Mutating a minibinder against a DUF1127 domain-containing protein

The starting design is a helical minibinder of 92 residues that rests its third and fourth helices against the target, a DUF1127 domain-containing protein from Rhodobacterales. All structures and binding outcomes described here come from computation, not experiment.

Target sequence: MAHYTDISRTAGTGLISVVRNMVEGIRLSFARQRAFTTTYNQLDALSDHELADIGLSRGDILDIARETAARI

Starting design: SSAFERKALAHLKEFRKDLRSYIDPKTADEAIDGMIKVVKESGPESRVEKIQVVLALIQIVKKAVKKSGKKLSEKEMKSLRSKLIAGLKDAL

The two are predicted to dock like this:
Amino acid sequence: MAHYTDISRTAGTGLISVVRNMVEGIRLSFARQRAFTTTYNQLDALSDHELADIGLSRGDILDIARETAARI
Amino acid sequence: SSAFERKALAHLKEFRKDLRSYIDPKTADEAIDGMIKVVKESGPESRVEKIQVVLALIQIVKKAVKKSGKKLSEKEMKSLRSKLIAGLKDAL
Repeated sequence: MAHYTDISRTAGTGLISVVRNMVEGIRLSFARQRAFTTTYNQLDALSDHELADIGLSRGDILDIARETAARI
Repeated sequence: SSAFERKALAHLKEFRKDLRSYIDPKTADEAIDGMIKVVKESGPESRVEKIQVVLALIQIVKKAVKKSGKKLSEKEMKSLRSKLIAGLKDAL
């Protein structure tokens, strides 16, 4: 317990960095899942004709949603 | 300043007339101004980014229709959405 009060000098580089990386990784994963789901649903709601007008087929939706999430 | 931006902005000027035929002019103009701002500030470079801008513009139209209080049928909403998308085809 008292050892962690020295976080800013030594334990801060190790333990605080690990915790921050874990929190950031979790938040990034949630943001990517939301981006995937949002993009998938928005594209799925379009007609086949509307998809064609933006250069997509319905078979492309999964790949676009995956790429959108990966860019986050 | 991209071809996407120039073509999208040109279409939004025309789409203003379409939107004003479905909802009150004040709400329509606010929505078009918001859509113009998105196009100018997003700066999409990739195909995926341009598609994301189109999806954002569709959401602005849906919110504007809701704000207007007009009850558009599913068919009317799809027609309005399709007009927006068809006009953006050349920008993509």

On the binder's helix 3, Val48 lies against the target's Glu67, Thr68 and Arg71, Ile51 against its Leu56 and Ile64, and Leu55 against its Gln42 and Leu43. The binder's Gln52 hydrogen-bonds to the target's Thr39 and Thr68, and its Arg47 to the backbone of target Gly55.

Helix 4 faces a more acidic stretch. The binder's Arg81 and Ile85 cover the target's Leu46, while Arg81, Ser82 and Ile85 gather around the target's Glu50. The binder's Lys89 forms a salt bridge with target Asp53, and its last residue, Leu92, leans on target Ile54.

Each design below makes one mutation in the binder and is compared with the working design, the best one up to that point.

Design 1. Glu49Gln, in helix 3, leaves predicted binding about the same. The glutamate only grazes the target's Arg71, and so does the glutamine. Removing a negative charge near an arginine might seem costly, but the two are probably too loosely engaged here for it to matter. The working design keeps Glu49.

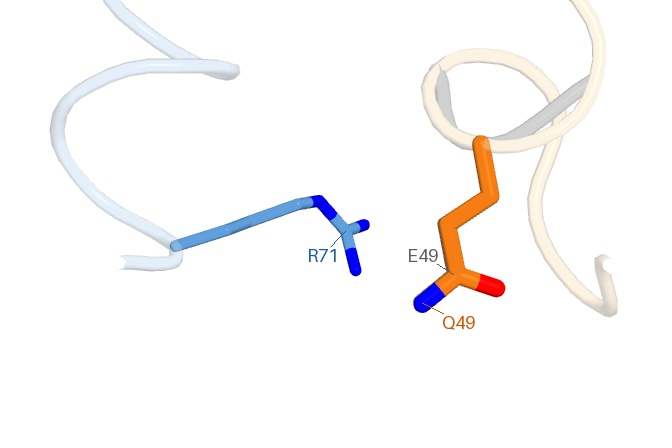
Glu49Gln beside the target's Arg71, with the old side chain in gray, the new one in orange and the target in blue. In every panel, a dashed line is a polar contact in that particular model; the text goes by what most predictions agree on, which may be fewer bonds.

Design 2. Ala86Asp, in helix 4, comes out far behind in the prediction. The alanine just brushes the target's Asp53, and with aspartate in its place the binder has no reliably modelled position on the target. A likely cause is repulsion, since the mutation puts a larger, negative side chain next to another carboxylate. Ala86 stays.

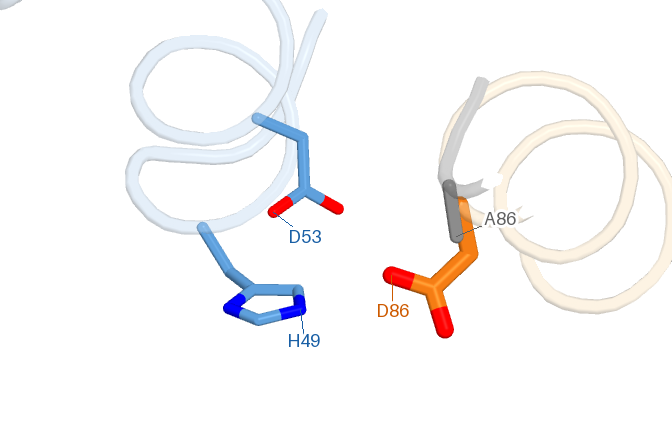
Ala86Asp with the target's His49 and Asp53.

Design 3. Lys89Arg, in helix 4, performs about as well as the working design in silico. The lysine lies along the target's Asp53 and forms a salt bridge with it, whereas the arginine keeps the contact without the bridge. A long, positive side chain near this aspartate may be enough, even without close pairing of the charges. Lys89 is retained.

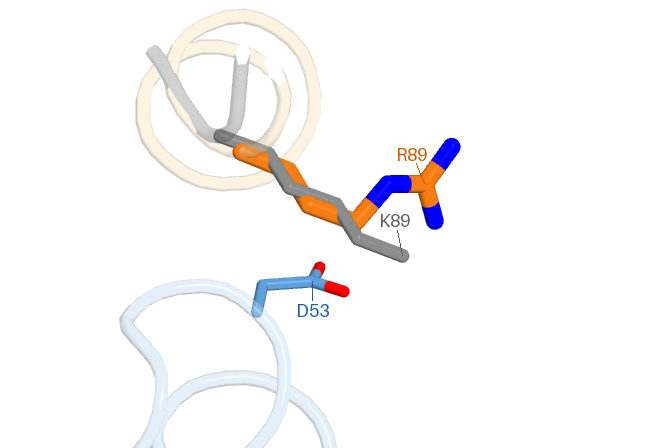
Lys89Arg with the target's Asp53.

Design 4. Ser82Arg, in helix 4, is predicted to impair binding. The serine sits snugly against the target's Glu50, held by hydrogen bonds that involve both side chain and backbone. With arginine, the prediction finds no trustworthy arrangement of the complex. Its charge should suit an acidic surface, so the trouble may be that a long side chain cannot fit where the small hydroxyl does. Ser82 remains.

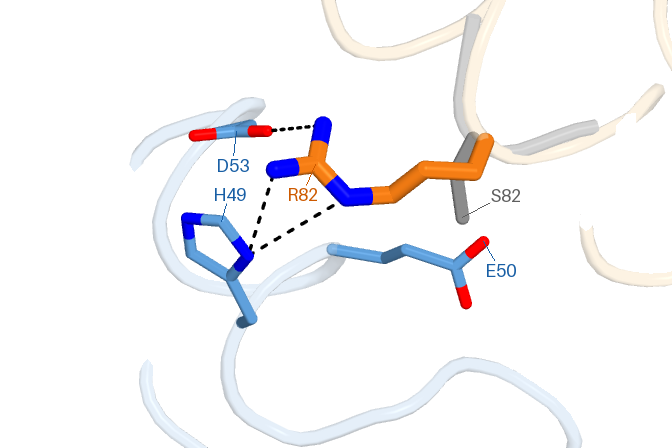
Ser82Arg with the target's His49, Glu50 and Asp53.

Design 5. Ile51Val, in helix 3, comes out ahead in the prediction. The isoleucine touches the target's Leu56 and Ile64, while the valine touches its Leu56 and Leu43. Elsewhere, the binder's Arg47 gains a salt bridge with target Asp60. Valine is still branched and hydrophobic but one carbon smaller, which may let the helix settle more comfortably on this nonpolar patch. Val51 enters the working design.

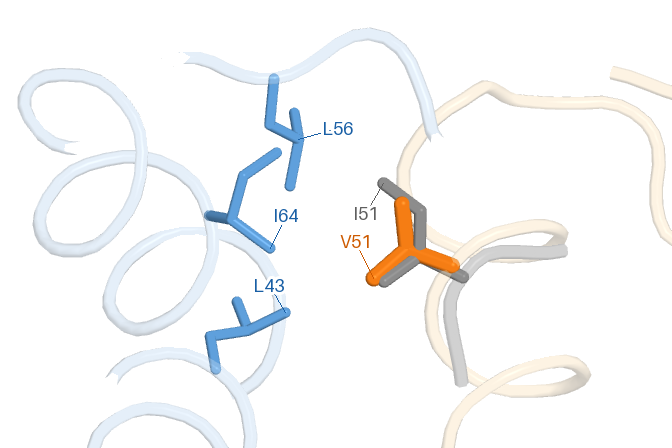
Ile51Val with the target's Leu43, Leu56 and Ile64.

Design 6. Gln52Ile, in helix 3, outperforms the working design in silico. The glutamine's hydrogen bonds to the target's Thr39 and Thr68 disappear, leaving the isoleucine in nonpolar contact with Thr68. The binder's Glu49 now presses against target Arg71, although its Val48 lets go of target Thr68 and its Val51 of target Leu43.

Hydrogen bonds at an interface often do little more than replace those made with water. Threonine also offers a methyl group, and covering that with a hydrophobic side chain may be the better trade. Ile52 is carried forward.

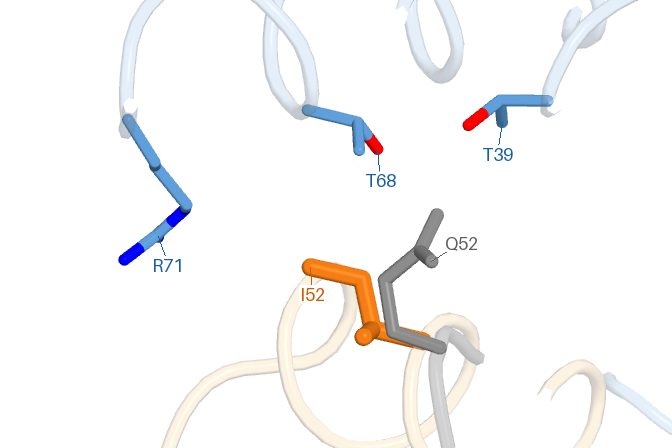
Gln52Ile with the target's Thr39, Thr68 and Arg71.

Design 7. Glu49Pro, in helix 3, is far inferior by the score. In the current working design, the glutamate lies against the target's Arg71 and forms a salt bridge with it, but proline scarcely reaches that residue. Hydrogen bonds from binder Ser46 to target Arg71 and from the backbone of binder Ser82 to target Glu50 are lost too.

Glutamine was tolerated here before the salt bridge formed, so the value of the charge alone is unclear. Proline also lacks a backbone NH and restricts the chain's geometry, which could explain why the damage extends to helix 4. Glu49 stays.

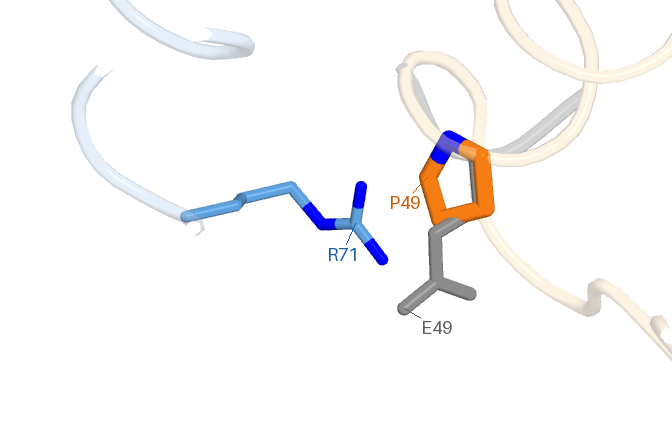
Glu49Pro with the target's Arg71.

Design 8. Gly43His, in the loop before helix 3, is predicted to impair binding greatly. The glycine has no lasting contact with the target. The histidine hydrogen-bonds to the target's Arg27 and makes a backbone hydrogen bond with its Arg34, but with the binder docked in a different way, so these bonds are not additions to the existing interface. Glycine can adopt backbone angles that other residues resist, and the loop may rely on that freedom. The mutation is dropped.

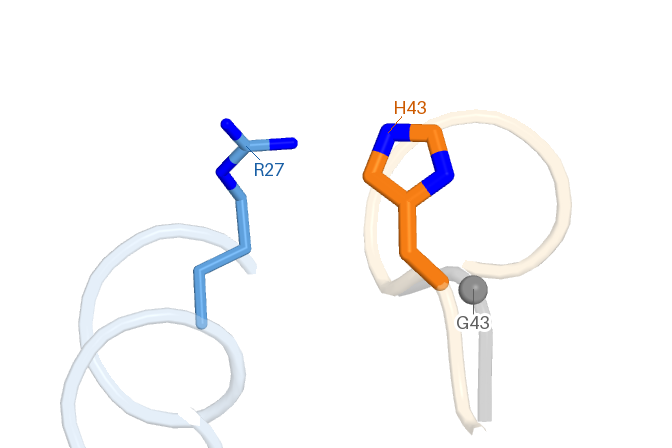
Gly43His with the target's Arg27, the old binder superimposed on the new pose.

Design 9. Leu92Met, at the binder's C-terminus, is superior by the score. Both side chains rest on the target's Ile54, and with methionine present the binder's Val54, on helix 3, also reaches that isoleucine. Methionine is unbranched and flexible, so it may mould itself to the target while allowing its neighbour to close in. Met92 joins the working design.

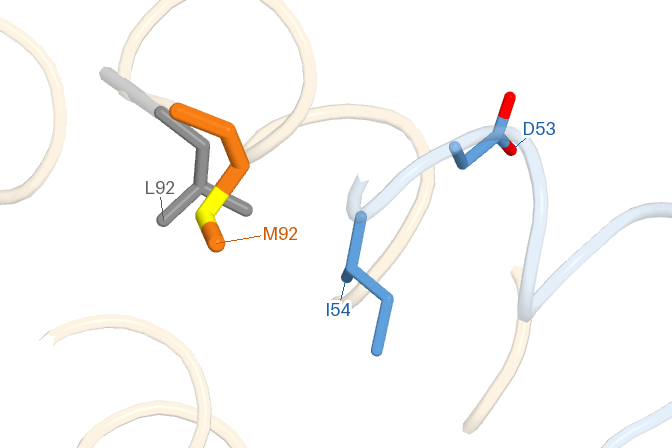
Leu92Met with the target's Asp53 and Ile54.

Design 10. Glu49Pro, now made alongside Met92, underperforms by a wide margin in silico. The glutamate's close contact and salt bridge with the target's Arg71 vanish, the proline makes no consistent contact, and the binder shifts on the target. As in design 7, binder Ser46 loses its hydrogen bond to target Arg71, and binder Ser82 its backbone bond to target Glu50. The repeated pattern suggests that this part of helix 3 helps position the whole binder. Glu49 is kept.

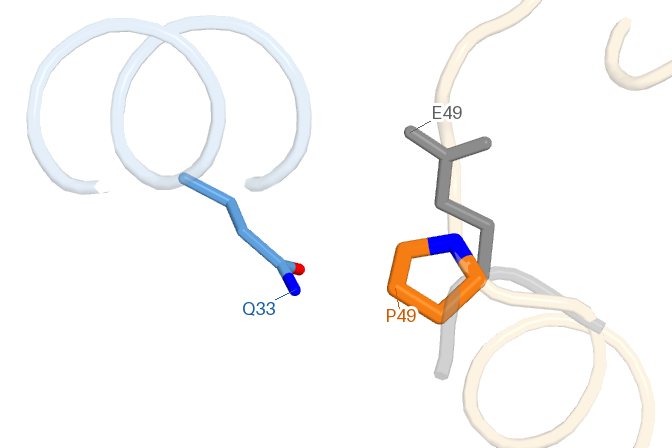
Glu49Pro with the target's Gln33, the old binder superimposed on the new pose.

Design 11. Lys78Val, in helix 4, comes out roughly level in the prediction. Both residues make only glancing contact with the target's Glu50. The binder's Arg81 loses a hydrogen bond to the backbone of target Ala45, at no evident cost. Position 78 appears too peripheral for its charge to count for much, and the lysine remains.

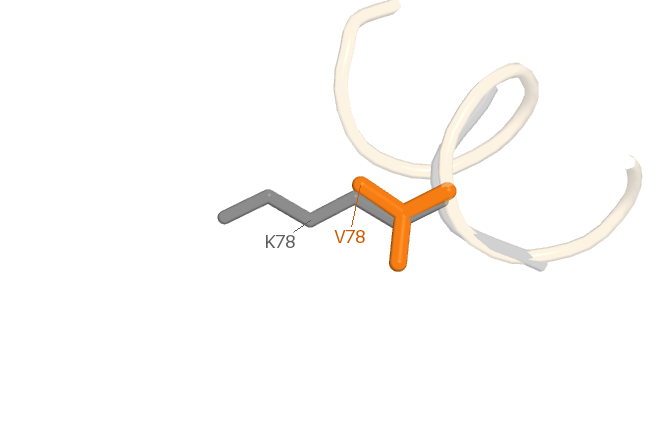
Close-up of Lys78Val, with no target residue near enough to be drawn.

Design 12. Val53Ile, in helix 3, makes little difference to predicted binding. Neither side chain maintains contact with the target, so the extra carbon presumably has no target surface to cover. The working design keeps Val53.

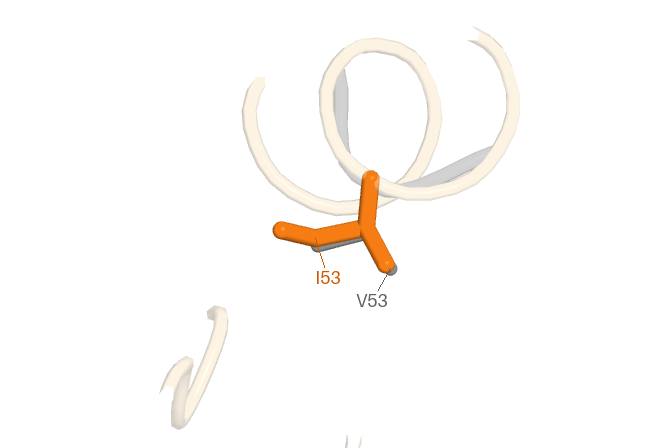
Close-up of Val53Ile, with no target residue within drawing range.

Design 13. Val48Asn, in helix 3, falls far behind in the prediction. The valine nestles against the target's Glu67 and Arg71. The asparagine touches target Ile64 and Glu67 and hydrogen-bonds to the latter, but leaves Arg71. Binder Val51 gains a contact with target Ile54, while hydrogen bonds from binder Ser46 to target Arg71 and from binder Arg81 to the backbone of target Ala45 are lost.

Long charged side chains have nonpolar stems, and valine probably suits those of Glu67 and Arg71 better than a polar amide does, despite the new hydrogen bond. Val48 stays.

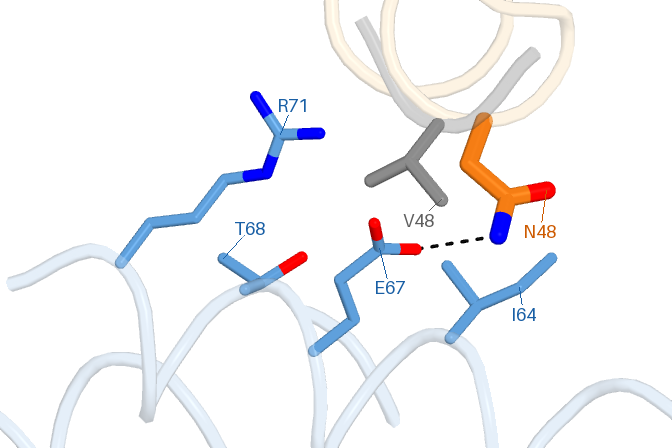
Val48Asn with the target's Ile64, Glu67, Thr68 and Arg71.

Design 14. Arg81Lys, in helix 4, is predicted to impair binding severely. Lysine preserves the contact with the target's Leu46 and the salt bridge with its Glu50, but not the arginine's hydrogen bond to the backbone of target Ala45. Next door, binder Ser82 loses its close fit and backbone hydrogen bond with target Glu50.

The Ala45 bond also disappeared in design 11 without harm, so it is unlikely to be the whole explanation. Arginine's broad guanidinium group may organize the cluster around Glu50 in a way that lysine's amine cannot. Arg81 is retained.

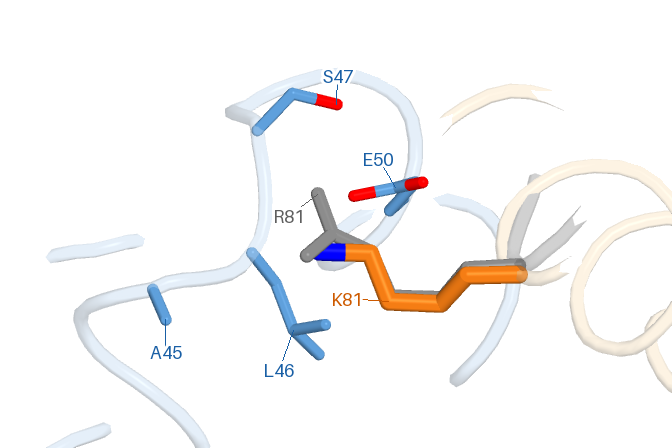
Arg81Lys with the target's Ala45, Leu46, Ser47 and Glu50.

Design 15. Ile85Ala, in helix 4, is greatly inferior by the score. The isoleucine spans the target's Leu46 and Glu50, whereas alanine reaches only Glu50, and binder Val54 also parts from target Ile54. Cutting the side chain down to a methyl group probably leaves a gap over the leucine and loosens the hydrophobic packing nearby. Ile85 remains.

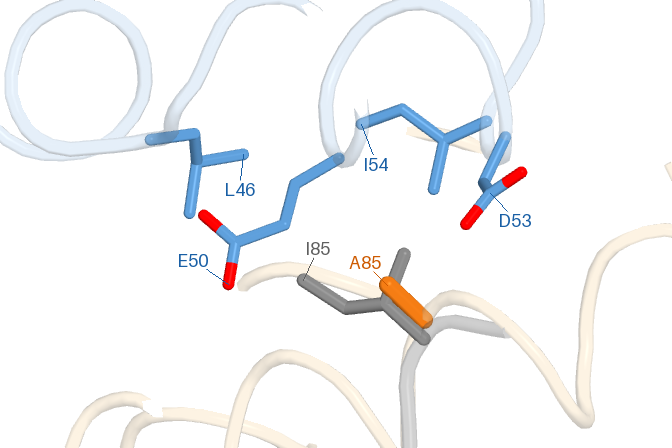
Ile85Ala with the target's Leu46, Glu50, Asp53 and Ile54.

Design 16. Lys89Thr, in helix 4, underperforms in silico. Threonine still touches the target's Asp53, but exchanges the lysine's salt bridge for a hydrogen bond to that residue's backbone. Arginine also lacked the bridge in design 3 and held level, so the likelier loss is the length and positive charge that lysine and arginine share. Lys89 stays.

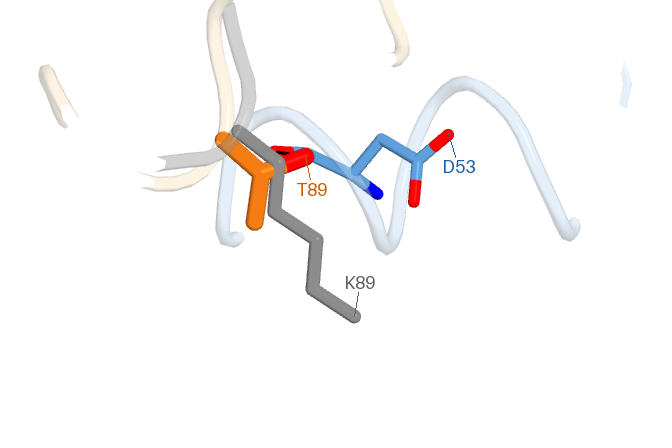
Lys89Thr with the target's Asp53.

The best design overall is design 9, which combines Ile51Val, Gln52Ile and Leu92Met. It comes out far ahead of the starting design in the prediction, and its interface is modelled with confidence.

Final design: SSAFERKALAHLKEFRKDLRSYIDPKTADEAIDGMIKVVKESGPESRVEKVIVVLALIQIVKKAVKKSGKKLSEKEMKSLRSKLIAGLKDAM

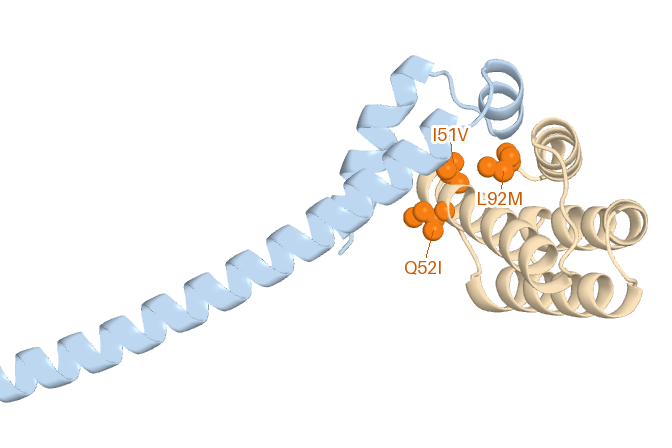
The whole final complex, with the target in pale blue, the binder in pale orange and the side chains that differ from the start as orange spheres.

Along helix 3, the predictions favor compact hydrophobic side chains: Val48 against the target's Glu67 and Arg71, Val51 against its Leu56, and Ile52 against its Thr68. Binder Leu55, never varied, covers target Gln42 and Leu43. At the polar edge, the binder's Ser46 and Glu49 hold the target's Arg71, and a flexible Met92 joins binder Val54 on target Ile54.

Along helix 4, they favor arginine rather than lysine at 81 and a small serine at 82, both engaging the target's Glu50. Position 85 calls for enough hydrophobic bulk to reach target Leu46, and position 89 for a long, positive side chain beside target Asp53. Binder positions 53 and 78 appear indifferent to the mutations tried.

The predictions argue against an acid at binder position 86, a bulky arginine at 82, a polar amide at 48, proline at 49 and histidine in place of the loop's Gly43. On this target, they favor a close fit of size and shape over an added hydrogen bond or a merely matching charge.